Mutating a minibinder against a DUF222 domain-containing protein

The target is a DUF222 domain-containing protein from Actinomycetes.

Target sequence: MDTAEIDAAYRNLLSIAESIAAPNERSLVDWTLSHIALSDRILAGTARDVLAGVPPVVDNRSAMDDATITALIASTSHDQRVDMVRRNAADLASAIRAIPARAAATPVLLRLVDREGRSLPEQCLPWSDLVELRATEHIPGHAARLATHSHRPS

Starting binder: MSDEEQAKRLFARFLYVLQEPDYSEEEIRATFEAWLASIDPRYRPLLRRAFEAYLERRRERRRRR

Backbone model:
């Protein structure tokens, strides 16, 4: 499967993240990079399952879990998290490229939780939809929120 | 694929993107309306129904803590 669009989305996200000098409170940037790094691993695992013919599932709990994200932030620097996303995105892109066109429509079960840890309704999407959404919506959405990030007036 | 099946796929795509923390109901609704404007009008009534059901379940979860 082609990765040109997803690769471009990550380059833009990382360019914005690198431009944010360590502000006094970086809670949005730190969360965003940690969440993406973890969700990259989840999607790369899902991609390997699609390739292997294993029924694929996206379970986002670890990428939404406050304790997991807090521990990741506490054990890494901003630059290390940027590098982690860069490496994980490259691994994900590699896994996507390995998937033949005939497997692109493989149904993927979505077990999603919201920020409060509560399950959303069970959903199913073809793998190709998840790749497209990563490239056109999910990563660009994070990039846009980082670009417009500002403190509330007080 | 029926209109109902396609609307379910479209709403699943919307929910997948809407994993973000700290959105108010106002922000979720604004995001939905902007997204819905790009969707084929034939699906909009089905998607509005799905969205209002999602918001009601979300309100119920928040009230119960």
């Amino acid at each position: 499967m082609d990765t040109a669009e997803i690769d471009a989305a990550y380059r833009n996200l990382l360019s914005i993240a690198e431009s944010i000098a360590a502000p006094n409170e970086r809670s949005l940037v730190d969360w965003t990079l940690s969440h993406i790094a973890l969700s990259d691993r989840i999607l790369a695992g899902t991609a390997r399952d699609v390739l292997a013919g294993v029924p694929p599932v996206v379970d986002n709990r670890s990428a939404m879990d406050d304790a997991t994200i807090t521990a990741l932030i506490a054990s890494t620097s901003h630059d290390q998290r940027v590098d982690m996303v860069r490496r994980n995105a490259a691994d994900l892109a590699s896994a996507i490229r390995a998937i033949p066109a005939r497997a692109a429509a493989t149904p993927v079960l979505l077990r999603l939780v919201d920020r409060e840890g509560r399950s959303l309704p069970e959903q199913c999407l073809p793998w190709s939809d998840l790749v497209e959404l990563r490239a056109t919506e999910h990563i660009p959405g994070h990039a846009a929120r980082l670009a417009t990030h500002s403190h509330r007036p007080s | 694929m029926s209109d109902e099946e396609q609307a379910k796929r479209l709403f699943a795509r919307f929910l997948y993107v809407l994993q973000e923390p700290d959105y108010s109901e106002e922000e979720i609704r604004a995001t939905f309306e902007a997204w819905l404007a790009s969707i084929d009008p034939r699906y909009r009534p089905l998607l509005r129904r799905a969205f209002e059901a999602y918001l009601e379940r979300r309100r119920e979860r928040r009230r119960r803590r």

Nothing here is measured in a lab: every structure and every effect on binding is a computer prediction.

Mutant 1. Y16D yields a binder predicted to grip the target far less firmly than its parent, the starting design. Y16, on the binder's first helix, nestles among the target's L110, L112, L130 and L133. Aspartate is short and charged, probably a poor match for this greasy patch, and the mutant has no reliable modelled position on the target. Y16 stays.

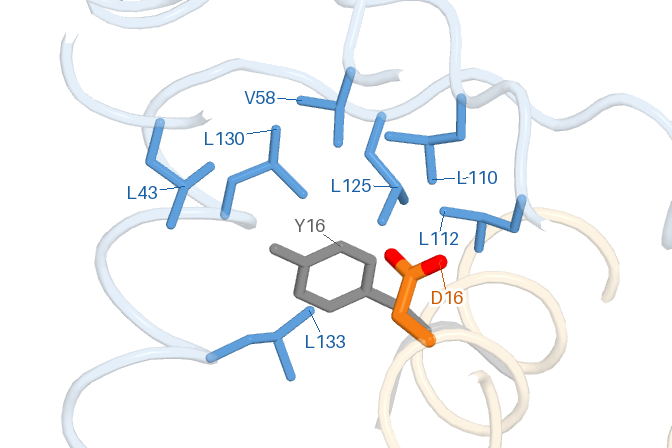
Y16D overlaid on the parent's pose, with the old side chain in gray, the new one in orange and target residues, including L110, L112, L130 and L133, in blue. Here and below, any dashes link polar atoms that lie close in one sampled model; only those that persist from model to model count as bonds in the text.

Mutant 2. With R13K in place, predicted binding falls. R13, also on helix 1, lies against the target's L125, D129 and L133 and forms salt bridges with D129 and E132. Lysine preserves all of this except the bridge to E132, suggesting that arginine's broader charged tip is better at spanning the acids. The parent is kept.

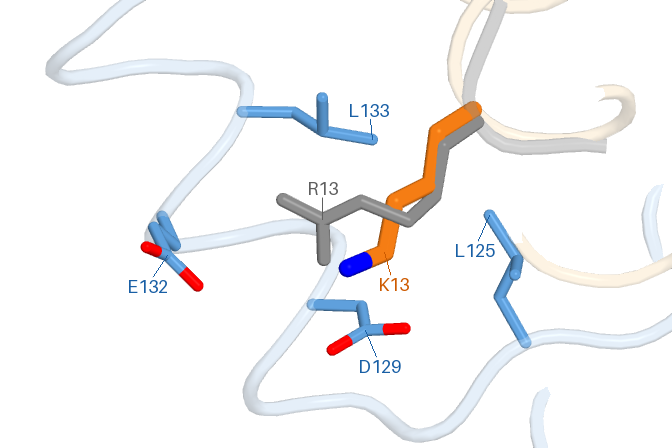
R13K with the target's L125, D129, E132 and L133.

Mutant 3. Compared with the parent, the binder carrying R13N shows a large loss of predicted affinity. No convincing complex emerges. Asparagine lacks the charge to pair with the target's D129 and E132, and probably the reach to cover the neighbouring leucines, which would explain why it fares worse than lysine. R13 remains.

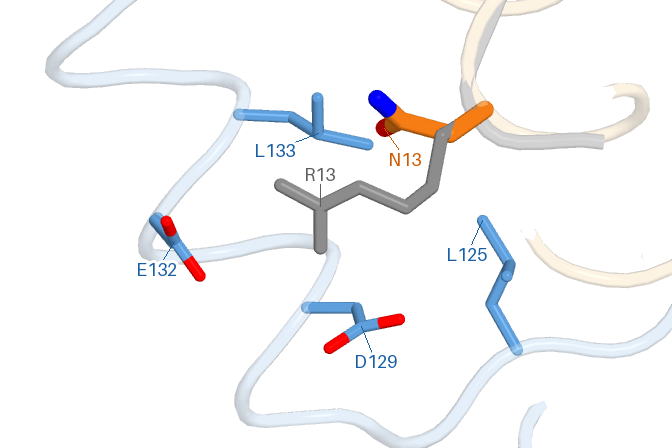
R13N overlaid on the parent's pose, beside the target's L125, D129, E132 and L133.

Mutant 4. R9I+E20P+R57H yields a binder expected to hold the target much less firmly. In the parent's helix 1, R9 forms a salt bridge with target D129 and E20 a hydrogen bond with target H142, while R57 on helix 3 rests on target P121. The mutant cannot be placed with confidence. Isoleucine and proline cannot supply those polar bonds, and proline may distort the helix, but no single mutation can be blamed. None is kept.

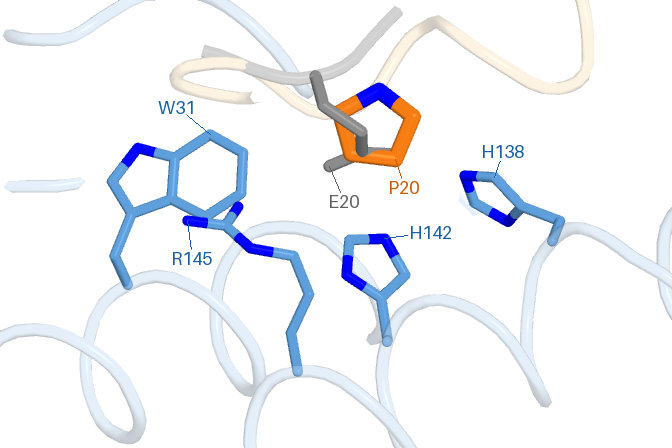
E20P with the target's W31, H138, H142 and R145.

Mutant 5. With L15H, modelled binding drops. L15 on helix 1 only grazes the target's Q123, whereas histidine hydrogen-bonds to it. Elsewhere, binder Q19 gains contact with target L112, and binder D22 comes close to the similarly charged target E116. That repulsion, or the cost of replacing a hydrophobic side chain, may outweigh the new bond. L15 stays.

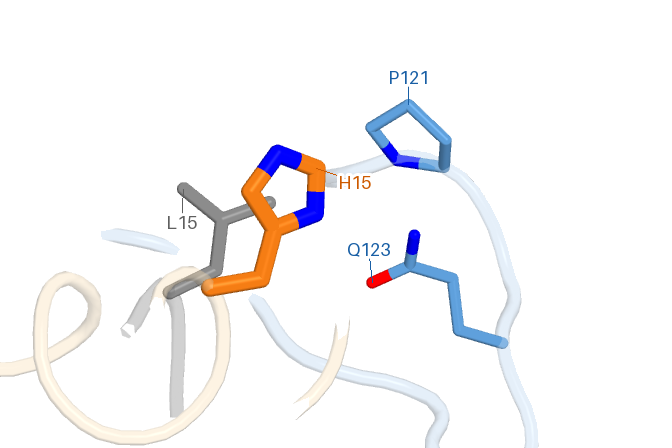
L15H with the target's P121 and Q123.

Mutant 6. Relative to the parent, the binder carrying A12K+R13V+D22E shows a steep loss of computed affinity. The parent's small A12 fits against target Q123 and L125, R13 bridges to the target's acids, and D22, in the loop after helix 1, brushes target R115. The mutant has no trustworthy pose. Losing R13 is a likely cause given the earlier results, though a bulky lysine at position 12 could contribute. The set is discarded.

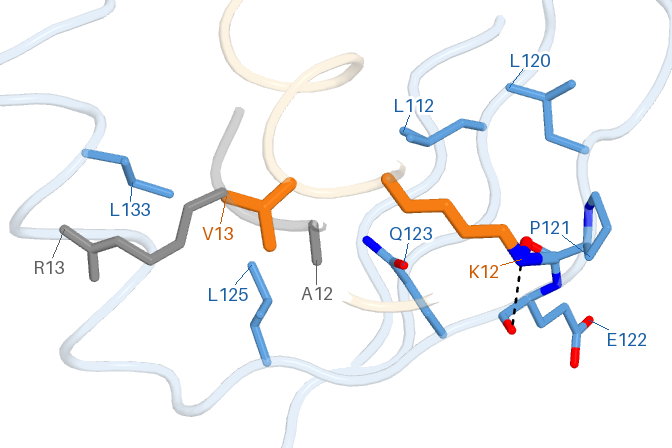
R13V and A12K among target residues including L112, Q123, L125 and L133.

Mutant 7. K8R yields a binder predicted to grip about as firmly as the parent. Either side chain at this helix 1 position makes only glancing contact with target Q123, and the charge is unchanged. A backbone hydrogen bond between binder R61 and target R118 disappears at no evident cost. The parent keeps K8.

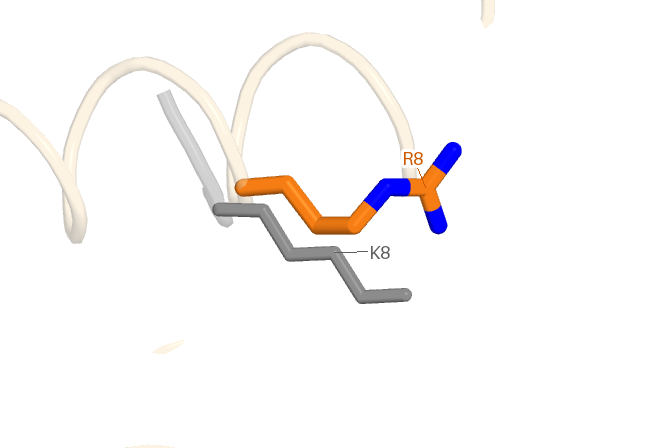
K8R, with no target residue near enough to be drawn.

Mutant 8. With P21Y in place, predicted binding rises. The loop proline scarcely reaches target R115, but tyrosine settles against target R145. An aromatic ring pairs well with arginine's flat, positively charged group, so it plausibly puts an underused position to work. This mutant becomes the parent.

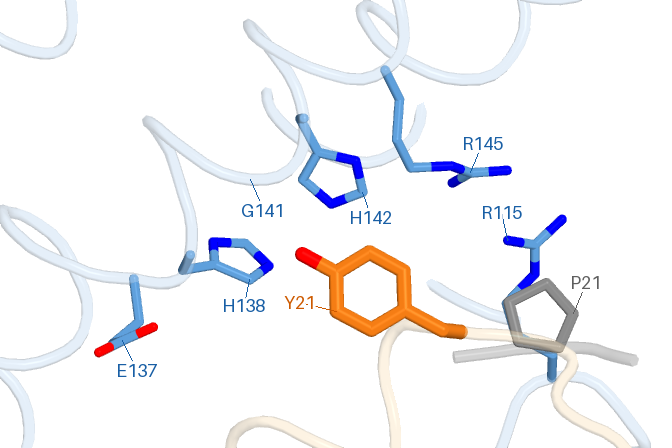
P21Y, with the old binder overlaid on the new pose, near target residues including R115, H142 and R145.

Mutant 9. Against the new parent, the binder carrying R13K+Q19A+R58F shows a loss of predicted affinity. K13 again misses the bridge to target E132. On helix 1, Q19A gives up a hydrogen bond to target N60 and contact with L120 while retaining D114. Position 58, on helix 3, has no stable contact before or after. Elsewhere, the salt bridge to target E116 passes from binder R62 to R61. R13K hurts on its own and could account for the decline. The parent stands.

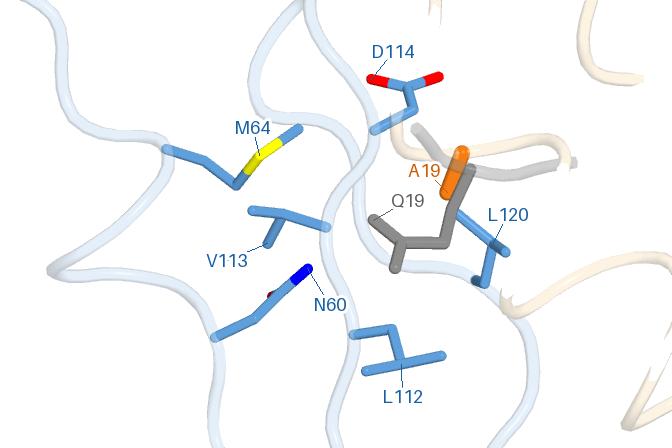
Q19A among target residues including N60, D114 and L120.

Mutant 10. With D22G, computed binding falls. The binder's D22 leans on target R115, which glycine hardly reaches, and binder E20 also loses its hydrogen bond to target H142. Glycine may loosen the loop and unsettle the end of helix 1. D22 is retained.

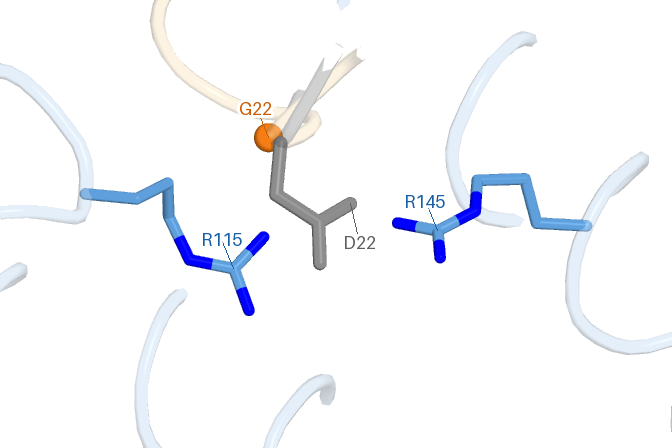
D22G with the target's R115 and R145.

Mutant 11. Q19A+R57H+R62T yields a binder predicted to grip more firmly than the parent. A19 keeps contact with target L120 but lets go of N60 and D114. On helix 3, where R57 only skims target P121 in this parent, H57 sits against it and hydrogen-bonds to the backbone of target S119. R62T sacrifices a salt bridge with target E116 but replaces a like-charge encounter with target R118 with a hydrogen bond. Binder L15, Y54 and R58 also gain contact with target L120, P121 and R118, respectively. A closer fit along this target loop probably helps, though the credit cannot be divided among the mutations. All three enter the new parent.

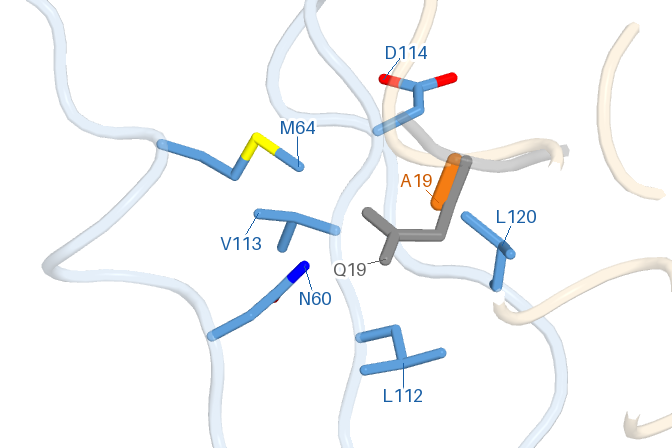
Q19A beside target residues including N60, L112, D114 and L120.

Mutant 12. Compared with that parent, the binder carrying R9K shows a large loss of modelled affinity. R9's salt bridge to target D129 vanishes, leaving lysine just brushing target L125. Binder L15 and Y54 lose their contacts with target Q123 and P121, although binder Y21 gains some with target G141 and H142. Positive charge alone seems insufficient without arginine's reach and shape. R9 stays.

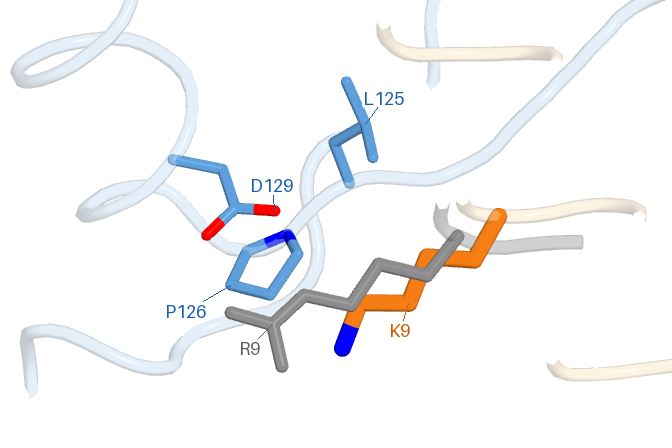
R9K with the target's L125, P126 and D129.

Mutant 13. E20Q yields a binder expected to hold on far less firmly. In this parent, E20 lies against target H35 and H138, hydrogen-bonds to H35 and H142, and makes a backbone hydrogen bond to target R115. Glutamine still engages H35 and H138 but loses the bonds to H142 and R115, and new contacts from binder V17 and Y21 do not compensate. Since the side chains are nearly the same size, the carboxylate itself appears to matter. The mutation is dropped.

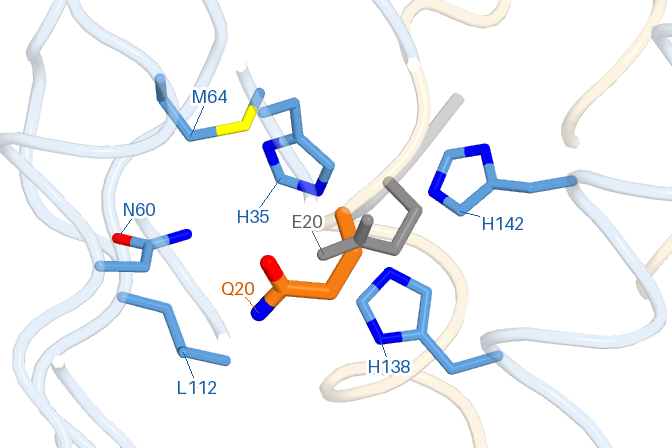
E20Q among target residues including H35, H138 and H142.

Mutant 14. With E20H in place, predicted binding falls sharply. Histidine still rests against target H35 and H138 but makes none of glutamate's hydrogen bonds. Filling the space is apparently not enough at this histidine-rich site, and E20 remains.

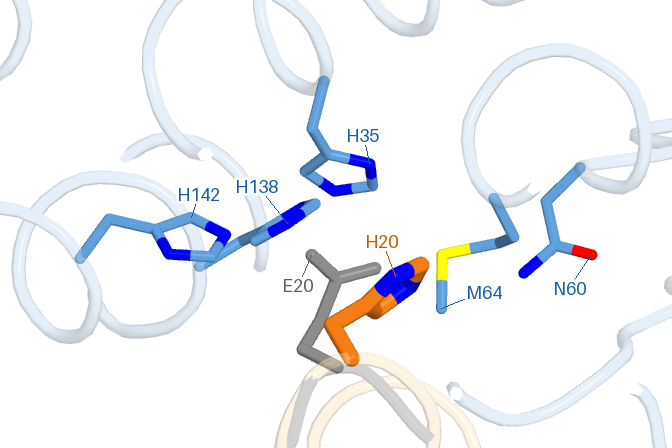
E20H with the target's H35, N60, M64, H138 and H142.

Mutant 15. Relative to the parent, the binder carrying R61E shows a gain in predicted affinity. R61 on helix 3 lies against target R118. Glutamate keeps that contact and adds target S119, while binder H57 picks up target L120. No salt bridge appears, but swapping a positive charge for a negative one beside R118 plausibly eases repulsion. This mutant becomes the parent.

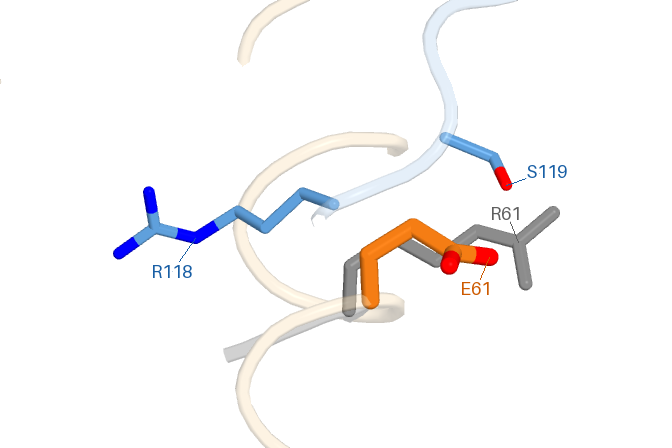
R61E with the target's R118 and S119.

Mutant 16. A19S yields a binder modelled to grip about as firmly as the parent. Serine keeps alanine's contact with target L120 and adds D114, but its hydroxyl makes no hydrogen bond to the target, which may be why little changes. A19 is kept.

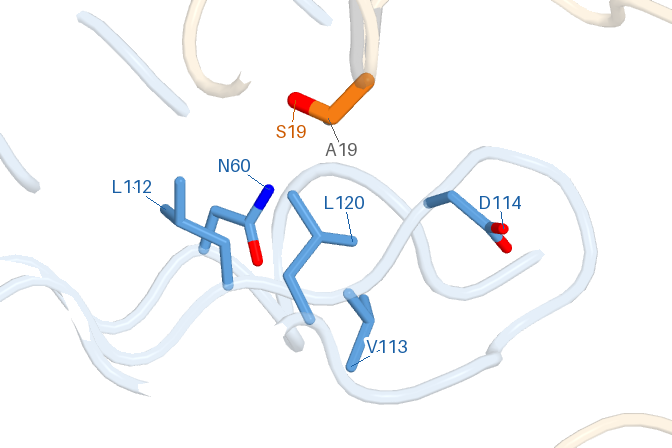
A19S with the target's N60, L112, V113, D114 and L120.

The best design overall is mutant 15, which carries Q19A+P21Y+R57H+R61E+R62T. It is predicted to bind far better than the starting design, with a confidently modelled interface.

Final binder: MSDEEQAKRLFARFLYVLAEYDYSEEEIRATFEAWLASIDPRYRPLLRRAFEAYLEHRREETRRR

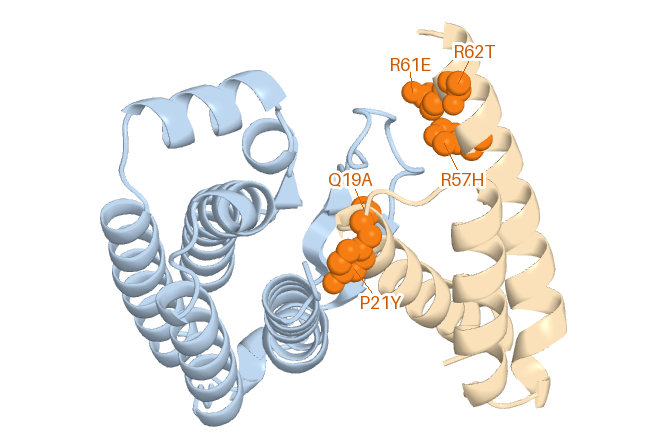
The whole final complex, with the target in pale blue, the binder in pale orange and side chains that differ from the start as orange spheres.

The predictions favor a binder anchored by helix 1. They call for tyrosine at position 16 against the target's leucine patch, arginine at 9 to reach target D129, arginine at 13 to bridge D129 and E132, and glutamate at 20 among the target's H35, H138 and H142. Binder position 19 is more forgiving, accepting alanine or serine. In the following loop, they favor tyrosine at 21 against target R145, and aspartate over glycine at 22 against target R115.

Along helix 3, the predictions favor less positive charge facing the target loop from R118 to P121: glutamate at 61, plus histidine at 57 and threonine at 62, although the evidence for those two comes only from their combination with Q19A. The changes to avoid are a short, charged residue at binder position 16, histidine at 15, and even conservative-looking swaps at 9, 13 and 20, where keeping only the charge or only the shape still weakens predicted binding.